Scientist: The starting design is a 92-residue minibinder against a TP901-1 family phage major tail protein from Intestinibacter, possibly just one domain of it. How does it sit?

Target: MAETAVKDKVVRGVDLLLYAGEQAIGGQQNTSIKMQADTIDASSKDSGDWYINISGAKQWSADCDGVVYVSDAGYKAAQTAFLNSSEIKAVIKNKTGTISLEGEAYITELDLDAPYEDLVKYSMSLSGAGKLEDKSSASPQV

Starting binder: HSNRVFSKAEALEILRLYMEDPDELADVIYNASEAELASLLKAMREVVAEEEAEAGEDEERLSILMKMEASTDLVAELLRRRRAARRARQQQ

Predicted starting complex, target first:
Amino acid sequence: MAETAVKDKVVRGVDLLLYAGEQAIGGQQNTSIKMQADTIDASSKDSGDWYINISGAKQWSADCDGVVYVSDAGYKAAQTAFLNSSEIKAVIKNKTGTISLEGEAYITELDLDAPYEDLVKYSMSLSGAGKLEDKSSASPQV
Amino acid sequence: HSNRVFSKAEALEILRLYMEDPDELADVIYNASEAELASLLKAMREVVAEEEAEAGEDEERLSILMKMEASTDLVAELLRRRRAARRARQQQ
Repeated sequence: MAETAVKDKVVRGVDLLLYAGEQAIGGQQNTSIKMQADTIDASSKDSGDWYINISGAKQWSADCDGVVYVSDAGYKAAQTAFLNSSEIKAVIKNKTGTISLEGEAYITELDLDAPYEDLVKYSMSLSGAGKLEDKSSASPQV
Repeated sequence: HSNRVFSKAEALEILRLYMEDPDELADVIYNASEAELASLLKAMREVVAEEEAEAGEDEERLSILMKMEASTDLVAELLRRRRAARRARQQQ
């Protein structure tokens, strides 16, 4: 039997959606979140030769890009928040809610290209303005 | 006169462009006639409905479904804007 040269197609992982409060930002194609923690050196003369680290400040950021019309309520909310330097309540979740994270954030970057009048290709970056809360459920919500 | 009917294959190509080549997507949908957009929108809604019925709780399929819906919304909104612009010209 001849071997079929089947390359695995690129299988995308579960996509996340970014919400500004209750408004999904329309036309999302890619949404990602990054979470980081610093370490703090707490070594003392009594710790001997061993390096002692503790967990320090935590931070998070997110990125979102897509294609939408400028009339989209979620896009308009994000653009307004960027222009006013105001926080949004960012909710980042998958469709089923098995991943659901939320926190206050600033939009720190908003790139846009309008190939036709009202159609916008956008890319935005969010910087967390405080803690990120986990609202994930253990089971898919249908 | 034209009996242009968009196929499900053409609807899936719009989804591919939405995900992979938004500049080409913009060219395709902005150069389509009002009748072509209406036919395309109907085909896209059929694809979405079929996937809604079959996806179940499959996270990958639900993720693709969301993108199908988003690309459908772009076509629907362009069609609405074209119809509104045509009516405005007829009211002058």

Colleague: Structures and effects on binding are all computed here, not measured. From the binder's first helix, Y18 meets target G27 to Q29. Its second helix lies against target V67, Y116 and L119, with D23 pairing with target K121. Its fourth helix runs from target T96 and D15 to Y69, where binder R81 forms a salt bridge with target D118.

Scientist: Tell me plainly whether mutating the binder from A to I at position 26 and A to Y at position 70 helps or harms.

Colleague: It helps predicted binding, making this the incumbent, the best design so far. A26 touches target P115 and Y116, whereas I26 reaches V67, Y116, L119 and K121. A70 grazes target G27, whereas Y70 covers G26 to Q28 and hydrogen-bonds to the I25 backbone. Both plausibly fill empty space, though their contributions can't be separated.

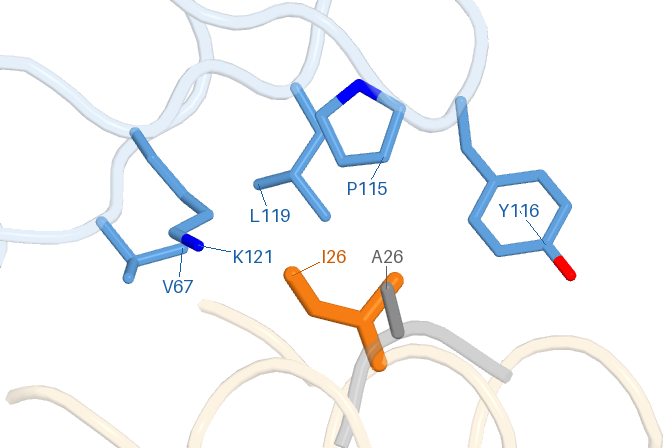
A to I at position 26 beside target V67, Y116 and L119, with the old side chain gray, the new one orange and target residues blue. These views use one predicted model apiece and draw its polar contacts as dashes; only those that persist from model to model count as bonds in the text.

Scientist: Suppose the incumbent acquires P to L at position 22, I to T at 64, D to E at 73 and E to G at 77. Where does binding move?

Colleague: Upward, the predictions say, and all four carry forward. In the second helix, L22 keeps proline's contact with target V67 and adds K121. T64 only brushes target D15, and E73 and G77 only brush Y69. Binder L74 and L78 gain backbone hydrogen bonds to target Y69, perhaps because glycine allows a closer approach.

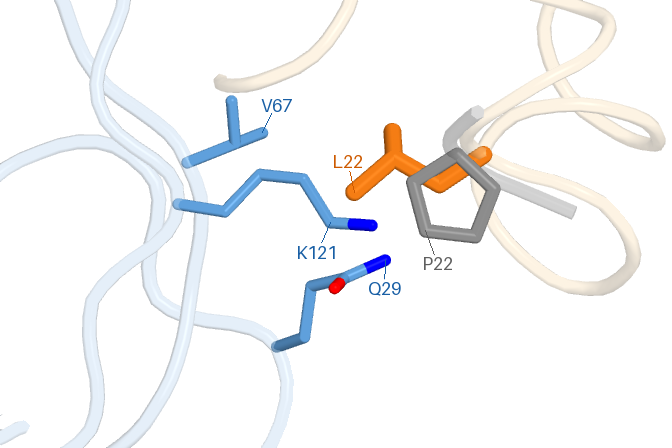
P to L at position 22, with target Q29, V67 and K121.

Scientist: Does L to P at position 22, with D to E at 27, improve recognition?

Colleague: No, predicted recognition worsens, so the incumbent stays. P22 touches target Q29 instead of V67 and K121, and the longer E27 loses aspartate's hydrogen bond to target Y116. Either loss could matter.

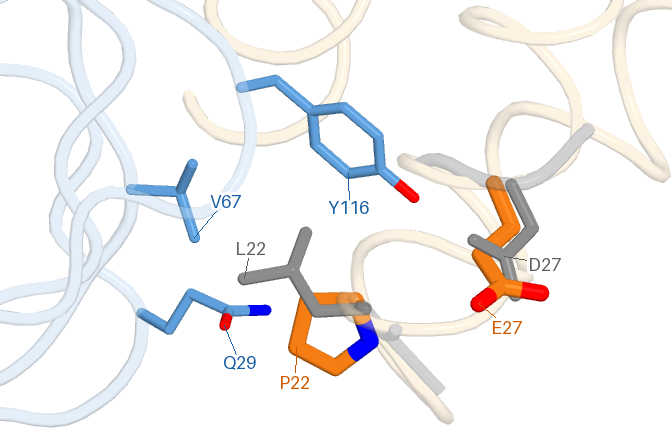
L to P at position 22 and D to E at 27 near target Q29, V67 and Y116, with the old binder laid onto the new pose.

Scientist: How would you categorise M to R at position 66 with L to I at 74?

Colleague: Affinity-reducing in the model, so neither is kept. R66 retains methionine's contact with target L17 and gains a salt bridge to D15, but brings positive charge near K95, which may offset that. I74 trades packing on target Y69 for L119.

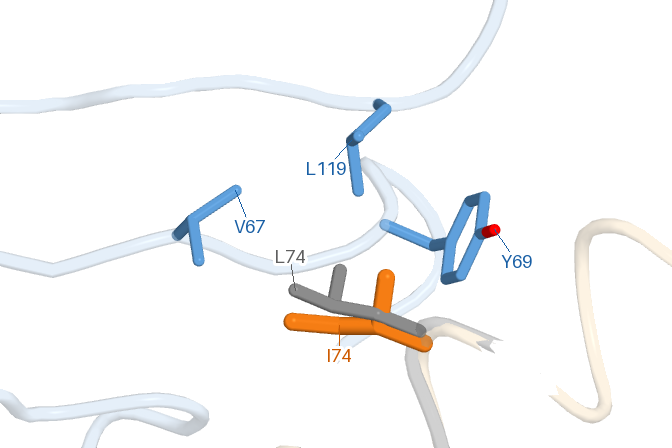
L to I at position 74 near target V67, Y69 and L119, with the old binder laid onto the new pose.

Scientist: Does Y to S at position 70, with R to H at 81, help or harm?

Colleague: It harms predicted binding greatly, and the incumbent stands. Serine barely reaches the target stretch that tyrosine covers. H81 hydrogen-bonds to target S71, but gives up the D118 salt bridge and Y69 packing, as might be expected of a shorter, mostly uncharged side chain.

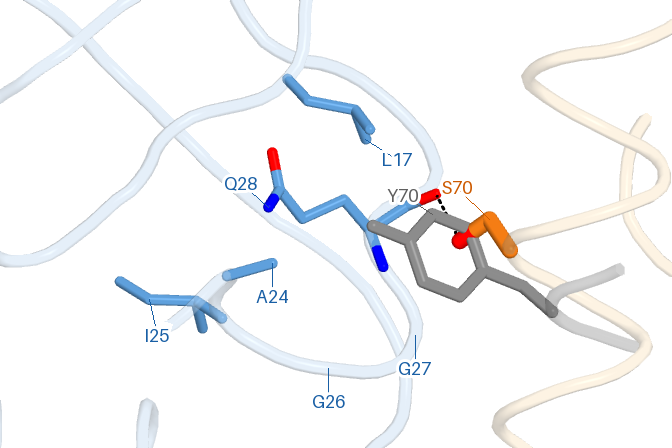
Y to S at position 70, with target L17 and A24 to Q28.

Scientist: Which way would binding go with Y to L at position 70 and L to Y at 74?

Colleague: Far downward, by prediction, so the swap is dropped. In the incumbent, Y70 lies on target L17 and G26 to Q28, and L74 on V67 and Y69. The variant has no reliable placement on the target, so its contacts can't explain the result.

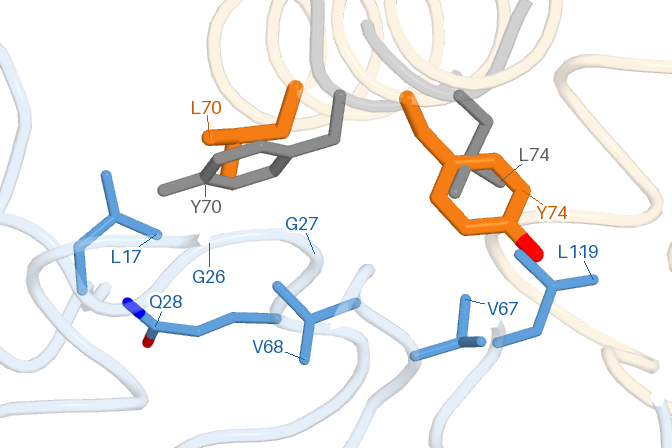
Y to L at position 70 and L to Y at 74, with target L17, G26 to Q28, V67 and L119.

Scientist: Is recognition better with I to A at position 26 and R to Q at 81?

Colleague: No, it is modelled as worse, and neither stays. Alanine keeps target Y116 but loses L119 and K121. Q81 hydrogen-bonds to target S71 and the D118 backbone, but cannot form a salt bridge. Lost bulk and lost charge may both contribute.

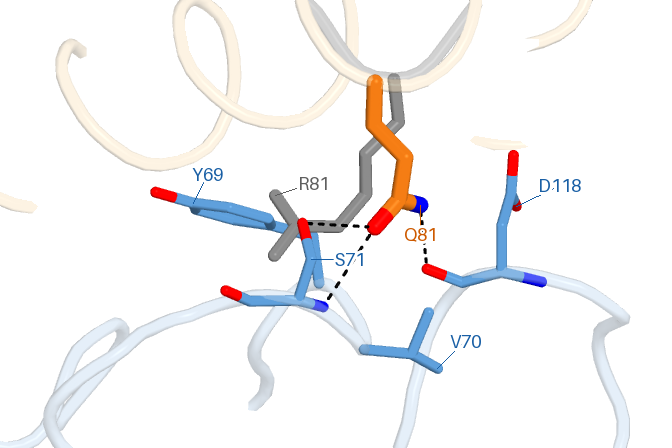
R to Q at position 81 near target Y69, S71 and D118, with the old binder laid onto the new pose.

Scientist: Categorise L to F at position 25 together with K to G at 67.

Colleague: Predicted to enhance affinity, giving a new incumbent. Position 25 makes no lasting target contact either way, and G67 gives up lysine's salt bridge to target D15 and hydrogen bond to the Q29 backbone. However, binder L12 now meets target V6, and binder M19 meets R12 and V14. Removing lysine may make room for that part of the target.

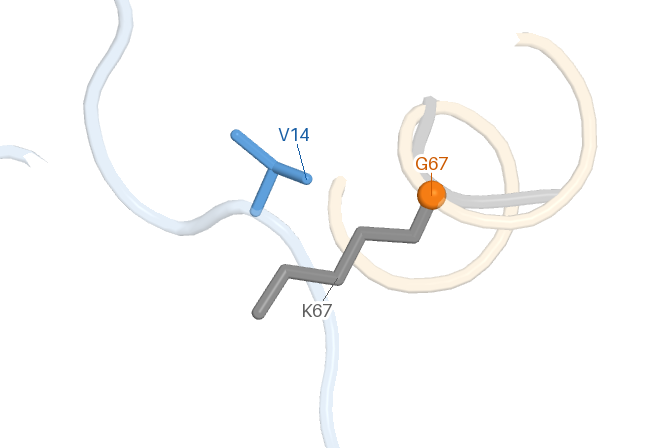
K to G at position 67 near target V14, with the old binder laid onto the new pose.

Scientist: Plainly, does Y to L at position 30, with L to Q at 62, help or harm?

Colleague: Neither, really: predicted binding is about level, and the incumbent remains. L30 keeps target Y116 but loses L119, while Q62 keeps target K95 and V142 and adds T96. The changes may be minor, or may cancel.

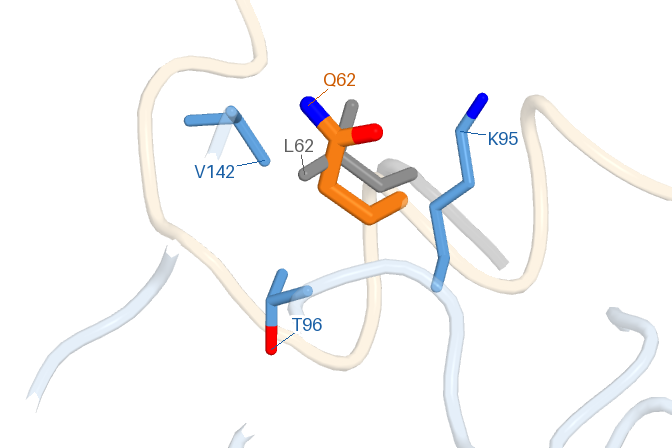
L to Q at position 62, with target K95, T96 and V142.

Scientist: If the incumbent takes Y to K at position 18 and R to E at 81, where does binding head?

Colleague: Sharply downward in the model, so both are discarded. K18 keeps the backbone hydrogen bond to target Q29, but loses tyrosine's packing on Q29 and V67 and its bond to the G27 backbone. E81 forfeits salt bridges to target E117 and D118, and a negative charge probably suits that acidic loop poorly.

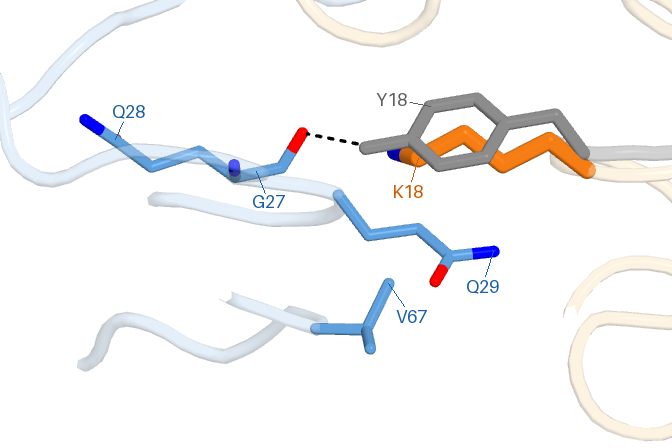
Y to K at position 18, with target G27 to Q29 and V67.

Scientist: Do E to F at position 20 and E to Q at 59 improve recognition?

Colleague: No, computed recognition is much worse, and the incumbent holds. F20 gains packing on target V11 and R12. Q59 keeps one hydrogen bond to target T96 but loses those to the K95 and T96 backbone. Glutamate's charged oxygens may suit those backbone NH groups better, though F20 could also be responsible.

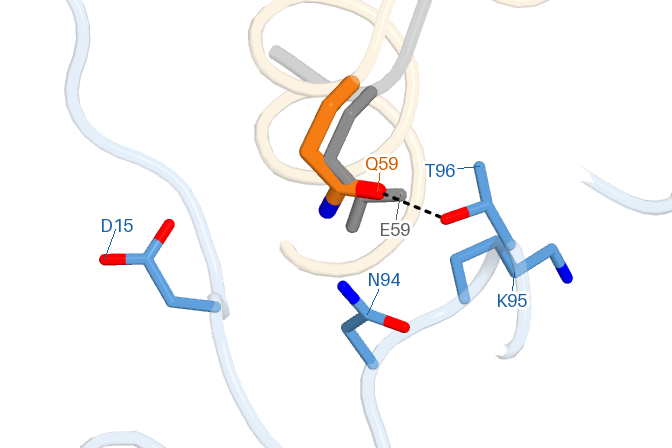
E to Q at position 59, with target D15 and N94 to T96.

Scientist: What category fits R to E at position 16, Y to S at 18, G to E at 67 and Y to N at 70?

Colleague: Strongly affinity-reducing, as predicted, and none is kept. E16 loses target K9, S18 loses its hold entirely, and E67 barely meets target D15. N70 offers a hydrogen bond to the target Q28 backbone in place of broad ring packing. The binder also shifts. Losing both tyrosines is a plausible cause, but isn't isolated.

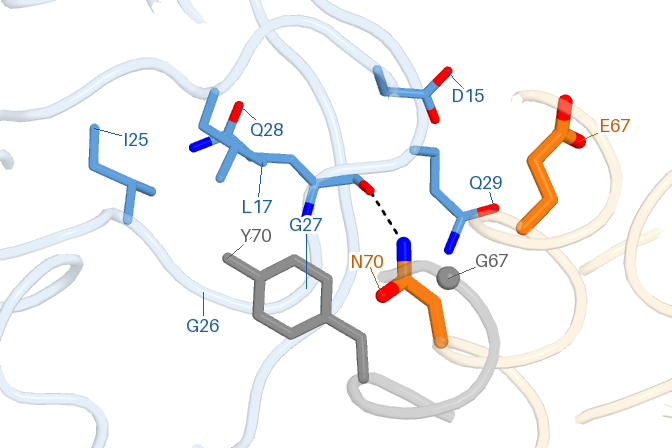
Y to N at position 70 and G to E at 67, with target D15, L17 and I25 to Q29.

Scientist: Help or harm: D to Y at position 23, with Y to K at 30?

Colleague: Considerable predicted harm, so the incumbent is unchanged. Y23 hydrogen-bonds to target D113 and touches K121, but the salt bridge is gone. K30 loses target L119, as does binder I26. Leucine at 30 also lost L119 in a variant that held level, so the cause more likely involves the altered charges or the wider loosening.

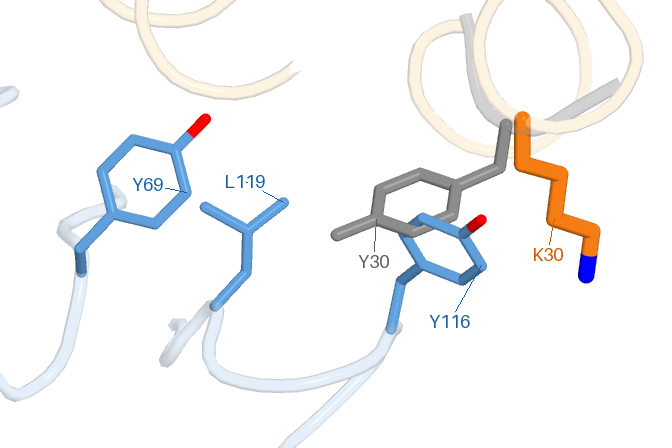
Y to K at position 30, with target Y69, Y116 and L119.

Scientist: Where would E to Q at position 13 and E to R at 59 send binding?

Colleague: Steeply down, the model suggests, and both are left behind. E13 only grazes target K9, so Q13 loses little directly. R59 loses all of glutamate's hold on target N94 to T96. As with glutamine there, this hints that the loop prefers an acidic partner.

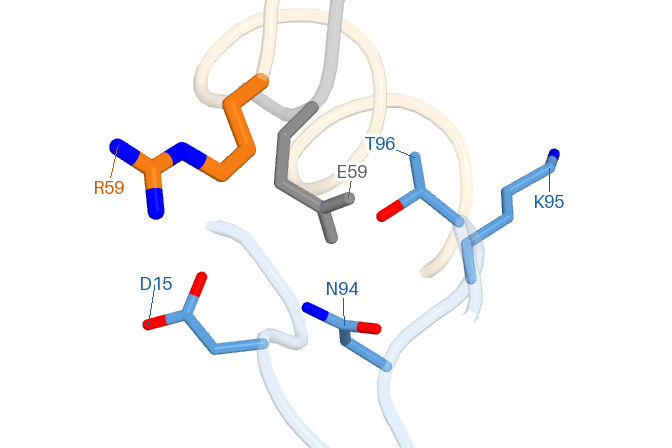
E to R at position 59, with target D15 and N94 to T96.

Scientist: Does T to L at position 64, with M to V at 66, improve recognition?

Colleague: Yes, predicted recognition improves, and this becomes the incumbent. T64 touches target V10, whereas L64 also reaches K7, V11 and R12. V66 retains target V14 and L17 and adds K95. Extra nonpolar packing is the likely reason, despite binder D27 losing its hydrogen bond to target Y116.

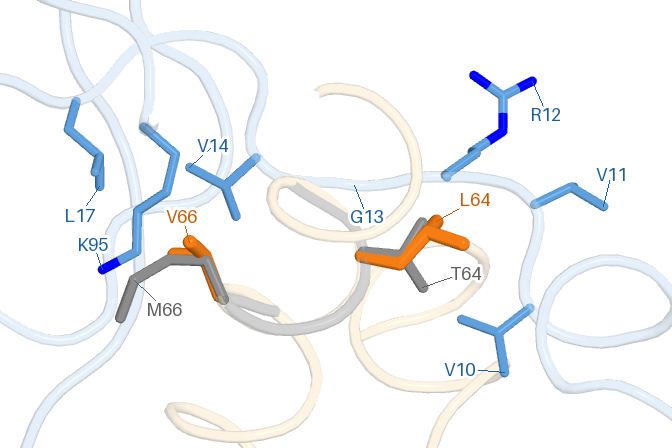
T to L at position 64 and M to V at 66, with target V10 to V14, L17 and K95.

Scientist: Categorise L to Q at position 22 with M to P at 68.

Colleague: Predicted to reduce affinity heavily, so neither is adopted. Q22 keeps target Q29 and V67 and adds G66, but loses K121. P68 loses methionine's contact with target V6, and proline may distort the fourth helix. The binder shifts, and its M19 leaves target R12 and V14.

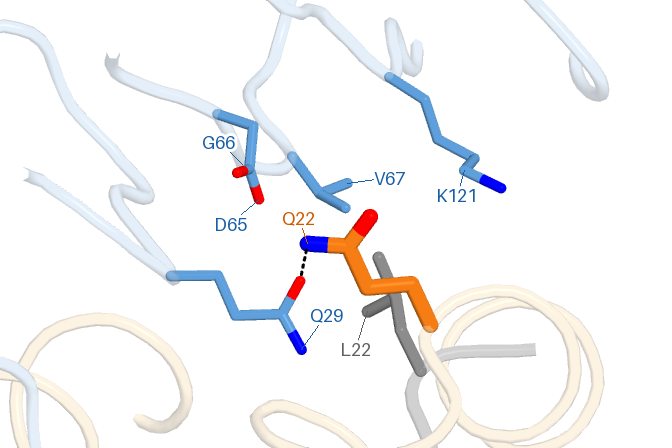
L to Q at position 22, with target Q29, V67 and K121.

Scientist: Which design comes out best overall?

Colleague: The incumbent, with a confidently modelled interface and far better predicted binding than the start. It differs by L22, F25, I26, L64, V66, G67, Y70, E73 and G77.

Final binder: HSNRVFSKAEALEILRLYMEDLDEFIDVIYNASEAELASLLKAMREVVAEEEAEAGEDEERLSLLVGMEYSTELVAGLLRRRRAARRARQQQ

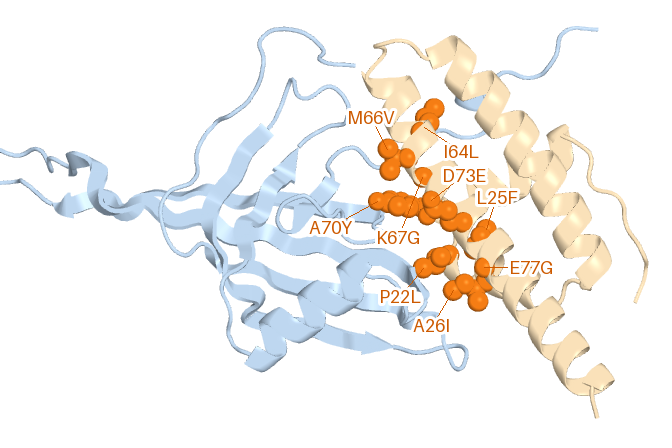
The whole final complex, with the target pale blue, the binder pale orange and side chains that differ from the start as orange spheres.

Scientist: What does this target want from a binder?

Colleague: The mutations came in groups, so single-position preferences are inferences. The predictions favor tyrosines at binder positions 18 and 70, against target G26 to Q29. They favor nonpolar side chains at 22 and 26, against target V67, Y116 and L119, and leucine at 74 beside target Y69. Leucine at 64, valine at 66 and glycine at 67 suit the target's V10 to L17 stretch.

The favored charges are binder E59 at target N94 to T96, D23 opposite target K121, and R81 opposite target D118. Avoid removing or reversing those charges, replacing either anchoring tyrosine, or putting proline at 22 or 68. A salt bridge alone is no guarantee: the predictions favor packing around positions 66 and 67 over pairing them with target D15.